# Mutating a nanobody against a Fido domain-containing protein

A glutamate stands out on one helix of the target site, its charge set right beside a nonpolar patch of leucine, valine and methionine side chains. The target was a Fido domain-containing protein from the Patescibacteria group, and the sequence used may represent a single domain. The binder was a 112-residue nanobody (VHH). All structures and outcomes described here came from computational prediction, and none was measured experimentally.

Target sequence: MTSAKKTFQPVTLSGVCLIYELLHKNGFVSFPLTGGGKQKVDALVANINGSYFGVTPYETAELRAVAYLYFLIKDHPFTDGNKRTASLVFEVVCEMNSLKPNYQDFTLDALAVFIEKTREPDHQDVIRKLAKELFLKHEPERF

Starting nanobody: EVQLVESGGGLVQAGGSLRLSCVASGIDVSKGHLAWYRQPPGNERDWVATIWDILILYADSVKGRFTVSRDNAKNTLYLQMNSLEPEDTATYYCWDLWTKIWGQGTLVTVSS

Modelled complex:
């Protein structure tokens, strides 16, 4: 009931690219951002946050957050550090939208490896299942 | 051990200004991924702003009115709140993403 009209706040192309560049500046990724990488990020951000053909495939903040994690890994926009960048972007998206992912059953690192290795062709099904696992209700004192 | 301590809350009339402080220990504010959150009475905790190096993000509801900054010499994060509205009434918390540590909060009350 309480968040029915809250507008999702996306991490933009600029936000994703800056996160990657800060990871690079701080030695967590080895290669600079490329023009091709930036183009891939632009496309995935647009697709995650878009609505077309009367369908909004990522209708909830939870689904959109997981879609950032998923596609930053799957579309592989960067030379290196796609899992690390995707994981941090996911946490920033959750922060911006007050989402509280549950990591009791698996770490975010393990989830990123799972996403990288999975060969399931139905991306939306994977994203929906992951969102269900990550956003089960639990006590907020873990904040 | 990491600690975050907020201060600067109080009672202010609509249209007024306040500056909140978050003094950190056990982490370096200049390198931290730090955020301000607020919890209005009877509501969930909502994100307000984030700062990490040159990455600065604001909730749409506070853009143009609130400014996050830091003083590295004092290891302190600030939230400058201008043009305050009754809807800004909340307990304000600072938070560090890397350590997952919250401050205890400071109450801001905006009267009309």
């Amino acid at each position: 009931m309480t968040s029915a009209k809250k507008t999702f706040q996306p991490v933009t192309l600029s936000g994703v690219c800056l996160i990657y560049e800060l990871l690079h500046k701080n030695g967590f990724v080895s290669f600079p951002l490329t023009g091709g990488g930036k183009q891939k990020v632009d496309a995935l951000v647009a697709n995650i946050n878009g609505s077309y053909f009367g369908v909004t495939p990522y209708e909830t903040a939870e689904l959109r957050a997981v879609a950032y994690l998923y596609f930053l890994i799957k579309d592989h926009p960067f030379t290196d550090g796609n899992k690390r960048t995707a994981s941090l972007v996911f946490e920033v998206v959750c922060e911006m939208n007050s989402l509280k992912p549950n990591y009791q059953d698996f770490t975010l690192d393990a989830l990123a490896v799972f996403i990288e290795k999975t060969r399931e062709p139905d991306h939306q099904d994977v994203i929906r299942k992951l969102a269900k696992e990550l956003f089960l209700k639990h006590e907020p004192e873990r904040f | 051990e990491v600690q975050l301590v907020e201060s600067g809350g109080g009672l202010v009339q609509a249209g007024g200004s306040l500056r909140l402080s978050c003094v950190a220990s056990g982490i370096d504010v200049s390198k931290g991924h730090l955020a301000w959150y607020r919890q209005p009475p009877g509501n969930e905790r909502d994100w307000v702003a984030t700062i990490w190096d040159i990455l600065i993000l604001y909730a749409d509801s506070v853009k143009g009115r609130f400014t996050v900054s830091r003083d590295n010499a004092k290891n302190t994060l600030y939230l400058q709140m201008n043009s305050l509205e009754p809807e800004d009434t909340a307990t304000y918390y600072c938070w560090d993403l890397w350590t997952k540590i919250w401050g205890q909060g400071t109450l801001v009350t905006v009267s009309s």

Residues are numbered sequentially along each chain, without an antibody numbering scheme. Each variant carried one nanobody mutation and was compared with the incumbent, the best design up to that point.

## 1. W52F

W52F, in CDR2, was predicted to destabilize the complex severely. The tryptophan had rested against target L22, L23 and L88, bridging two helical segments. Phenylalanine is also aromatic but smaller, and may have covered too little of that surface in the starting design. The variant could not be placed reliably on the target, and W52 was retained.

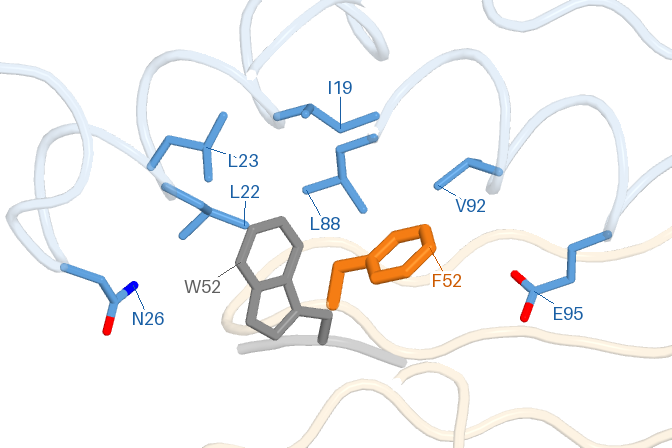
W52F overlaid on the earlier design's pose near target L22, L23 and L88, with the old side chain in gray, the new one in orange and target residues in blue. In every panel, a dashed line is a polar contact in that particular model; the text counts only contacts that most of the models share.

## 2. K100D

Predicted affinity was far lower with K100D, in CDR3. The nanobody's lysine had formed a salt bridge with target E91. No dependable binding mode emerged for the variant, but an aspartate would both remove that pairing and bring like charges together, a plausible cause of the loss. The lysine stayed.

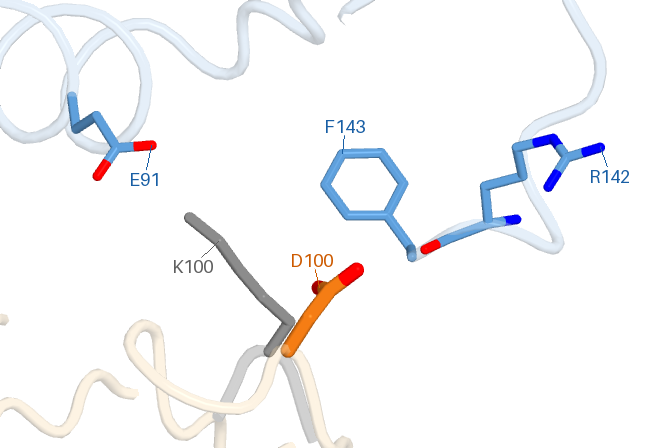
K100D overlaid on the earlier design's pose, with target E91, R142 and F143.

## 3. W95I

The CDR3 mutation W95I was predicted to be strongly deleterious. Nanobody W95 had only grazed target E95, and the variant's position on the target was uncertain, so the contacts did not explain the result. The tryptophan, which was kept, may have supported the nanobody's own structure.

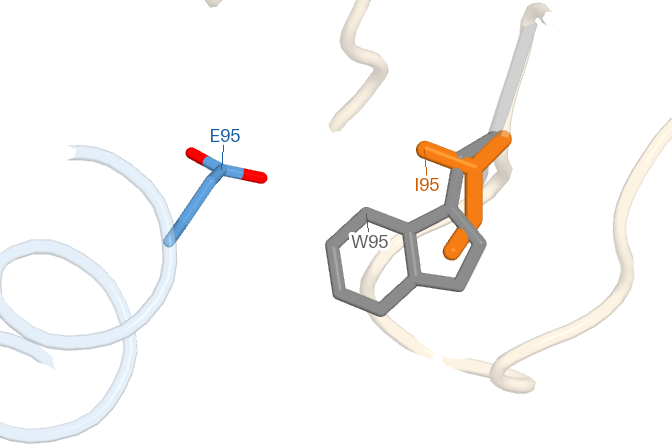
W95I overlaid on the earlier design's pose, with target E95.

## 4. H33F

H33F, in CDR1, gave higher predicted affinity. The histidine had hydrogen-bonded to target E95, whereas the phenylalanine lay against target L88 and V92. Elsewhere, nanobody D46 lost its salt bridge to target K6, and nanobody T50 lost its packing against E95. Covering nonpolar surface with a hydrophobic ring apparently outweighed these losses, and the variant became the incumbent.

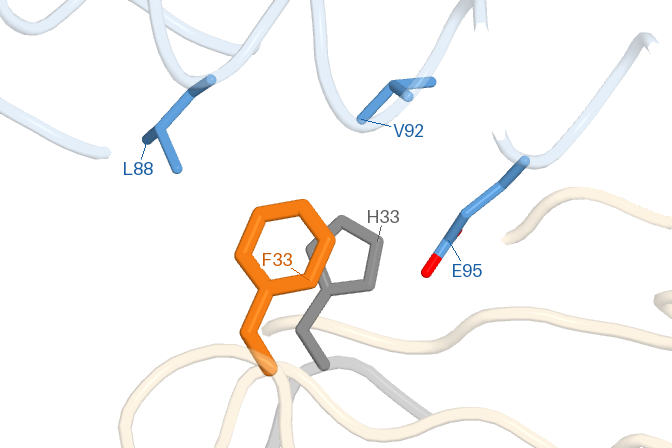
H33F with target L88, V92 and E95.

## 5. W52F with F33 present

Made in the new incumbent, W52F was predicted to stabilize the complex. The tryptophan had contacted target I19, L22, L23 and L88, and the phenylalanine kept all but I19. Nanobody I54 gained contact with target L22, nanobody L57 reached target V92, and nanobody D46 paired with target K100. Nanobody W47 parted from target M96.

Only position 33 distinguished this variant from variant 1, so the effect of W52F depended on its background. With F33 also covering L88, a smaller ring at position 52 may have been sufficient and easier to accommodate. The mutation was carried forward.

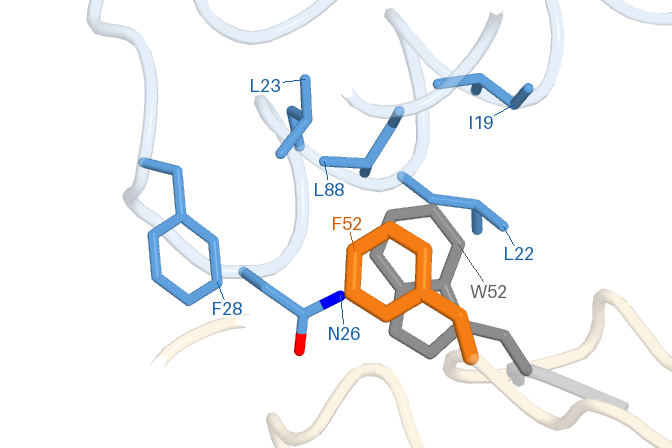
W52F with target I19, L22, L23 and L88.

## 6. L97R

L97R, in CDR3, was predicted to be beneficial. The arginine preserved the leucine's contacts with target L88 and E91 and added salt bridges to target E91 and E95. Arginine probably suited this boundary because its aliphatic stem can lie along nonpolar surface while its charged tip reaches carboxylates.

Nanobody framework residues Y37 and W47 also gained hydrogen bonds to E95, although F52 lost contact with target L88 and L57 with target V92. The incumbent now carried H33F, W52F and L97R.

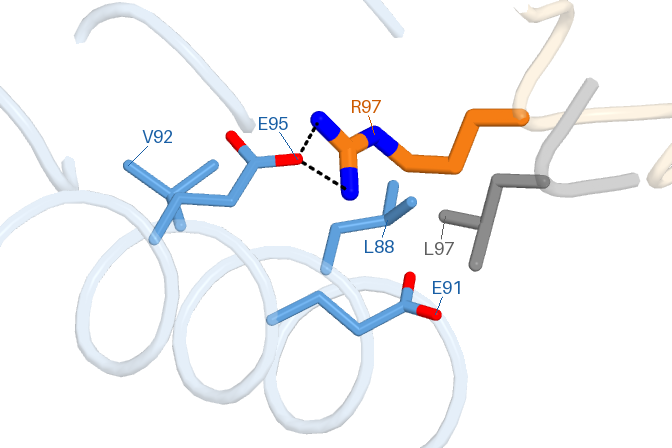
L97R with target L88, E91, V92 and E95.

## 7. I54W

Predicted affinity was lower for I54W, in CDR2. Isoleucine had touched both target L18 and L22, but tryptophan reached only L18. Nanobody F52 also lost target L22, L23 and F28, suggesting that the bulky indole displaced the loop. New contacts from nanobody K31 and F33 evidently did not compensate, and I54 was retained.

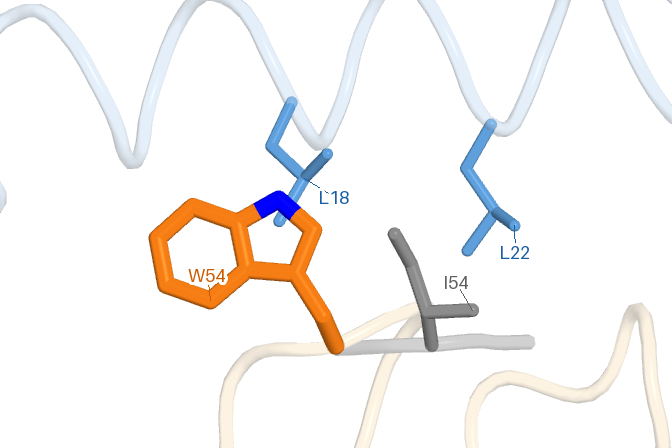
I54W with target L18 and L22.

## 8. F52L

F52L was predicted to destabilize the complex. The phenylalanine had nestled against target L22, L23 and F28, while the leucine met target L18 and I19 instead. Neighboring nanobody D53 lost its packing against target L22 and K25 and its hydrogen bond to target N26, although nanobody K31 picked up contacts with K25 and N26. An aromatic ring seemed to hold CDR2 in a better position than leucine did. The incumbent was unchanged.

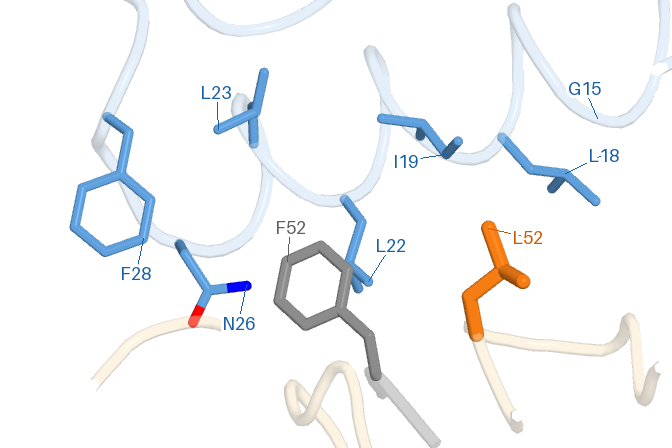
F52L with target L18, I19, L22, L23 and F28.

## 9. F33H

The reversion F33H, in CDR1, lowered predicted affinity sharply. Histidine kept the contact with target L88 but not with V92. Nanobody F52, L55 and R97 also lost packing against target F28, I19 and E91, respectively. As in variant 4, the larger, less polar ring appeared to fit this patch better, and F33 remained.

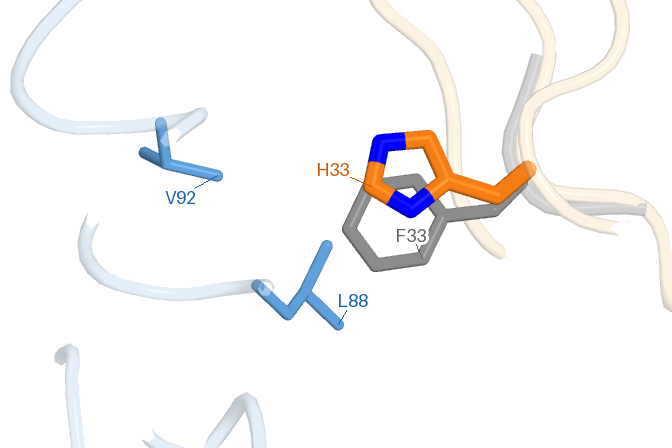
F33H with target L88 and V92.

## 10. D53T

A large drop in predicted affinity followed D53T, in CDR2. The aspartate had lain against target L22 and K25, forming a salt bridge with K25 and a hydrogen bond with target N26. Threonine can form hydrogen bonds but has no charge to pair with lysine, which may have contributed. The variant had no well-defined placement and was discarded.

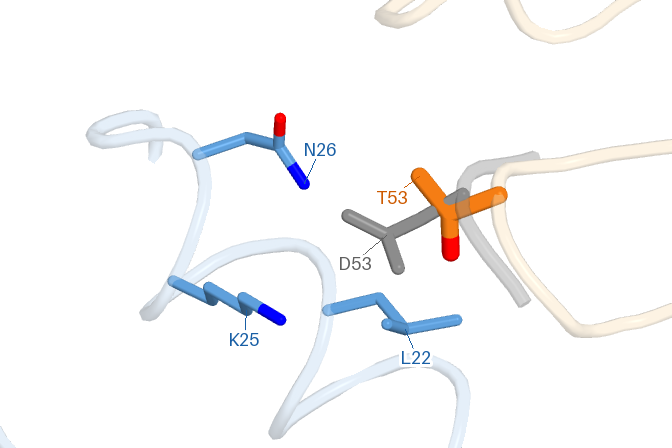
D53T with target L22, K25 and N26.

## 11. W98L

W98L, in CDR3, was predicted to be roughly neutral. Leucine maintained the tryptophan's contacts with target F28 and L88 but not L23. Nanobody W47 lost target M96, nanobody F52 lost target F28, and the salt bridge from nanobody K100 to target E91 disappeared. The contacts did not explain why these losses cost so little, although a smaller hydrophobic residue may have been adequate here. The incumbent kept W98.

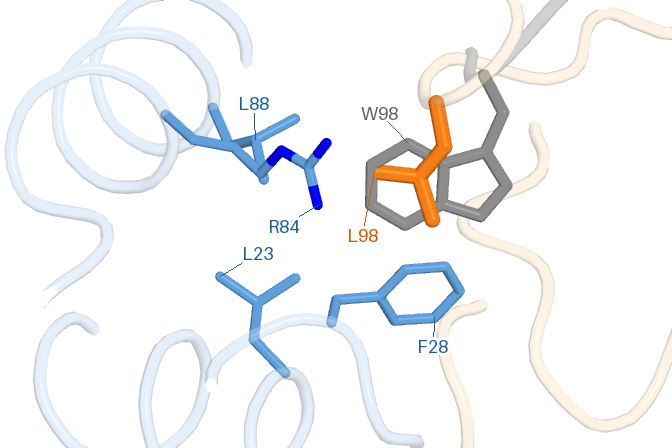
W98L with target L23, F28 and L88.

## 12. D53F

With D53F, in CDR2, predicted affinity was lower. The ring contacted target L22, N26 and F28, but gave up the aspartate's salt bridge to K25 and hydrogen bond to N26. Nanobody F52 lost target F28, and nanobody Y37 lost packing against target E95. The penalty was smaller than for threonine, perhaps because nonpolar contact partly offset the missing charge. D53 was retained.

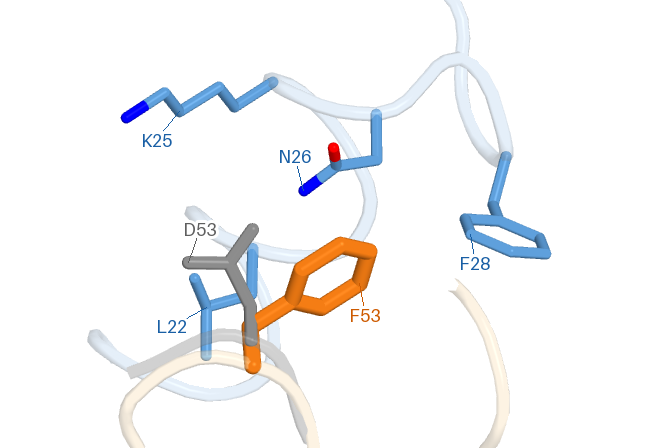
D53F with target L22, K25, N26 and F28.

## 13. L55G

L55G, in CDR2, was predicted to be highly deleterious. The leucine had covered target L18 and I19. Glycine offers no side chain to that surface and makes a loop more flexible, and either effect could have mattered. No reliable arrangement of the complex was obtained, and the leucine stayed.

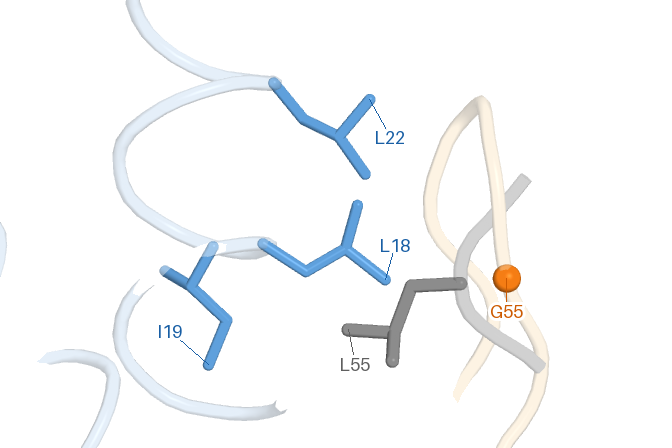
L55G overlaid on the earlier design's pose, with target L18, I19 and L22.

## 14. F33L

Predicted affinity fell steeply with F33L, in CDR1. Like histidine, leucine touched target L88 but missed V92, which phenylalanine had reached. Nanobody F52 regained L88, while nanobody Y37, W47 and I54 lost packing against target E95, M96 and L18, respectively. Hydrophobicity alone thus seemed insufficient without the size and flat shape of the phenyl ring. The variant was set aside.

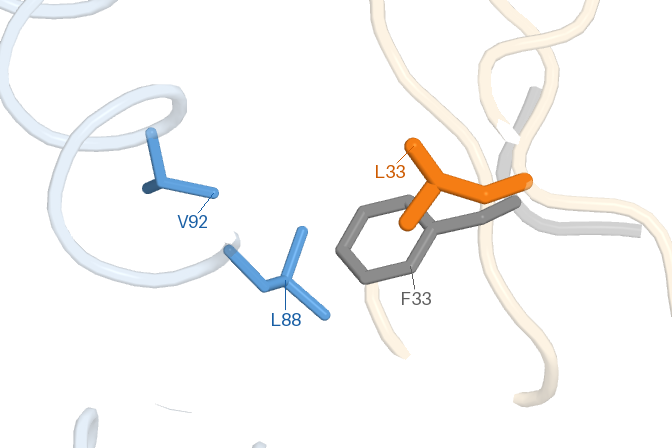
F33L with target L88 and V92.

## 15. L57D

L57D, in CDR2, was predicted to destabilize the complex greatly. The leucine had made only marginal contact with target V92 and M96, too little to account for the effect, and the variant's binding mode was unresolved. A carboxylate may have been costly beside these nonpolar residues and near target E95. The incumbent stood.

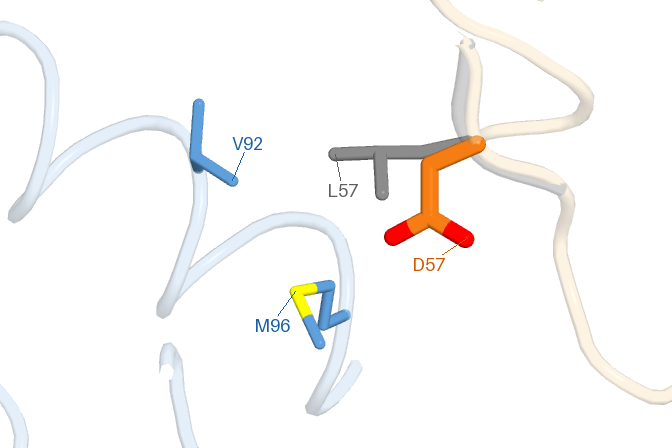
L57D overlaid on the earlier design's pose, with target V92 and M96.

## Final design and target preferences

The best design overall was variant 6, carrying H33F, W52F and L97R. Its interface was modelled with confidence, and its predicted affinity was far higher than that of the starting nanobody.

Final nanobody: EVQLVESGGGLVQAGGSLRLSCVASGIDVSKGFLAWYRQPPGNERDWVATIFDILILYADSVKGRFTVSRDNAKNTLYLQMNSLEPEDTATYYCWDRWTKIWGQGTLVTVSS

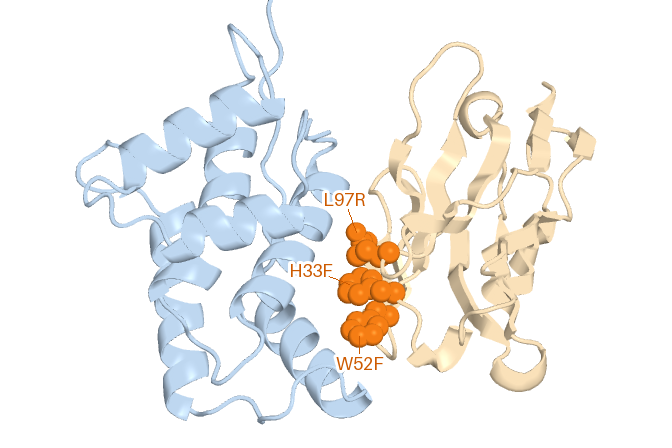
The final complex, with the target in pale blue, the nanobody in pale orange and the side chains that differ from the start as orange spheres.

The predictions favored a hydrophobic center with matching charges at its edges. Nanobody position 33 did best with phenylalanine over target L88 and V92. Given that ring, position 52 favored phenylalanine against target L22, L23 and F28. Aliphatic side chains at positions 54 and 55 covered target L18, I19 and L22, while position 98 accepted tryptophan or leucine.

At the edges, nanobody D53 complemented target K25 and N26, and nanobody R97 and K100 faced the target's acidic side, both pairing with E91 and R97 also with E95. Nanobody Y37, W47 and T50 hydrogen-bonded to E95, although they were not mutated.

The predictions disfavored histidine or leucine at nanobody position 33, leucine at 52, loss of the charge at 53, tryptophan at 54, glycine at 55, and aspartate at 57 or 100. They also argued against assuming that lightly contacting residues, such as nanobody W95 and L57, could be replaced freely.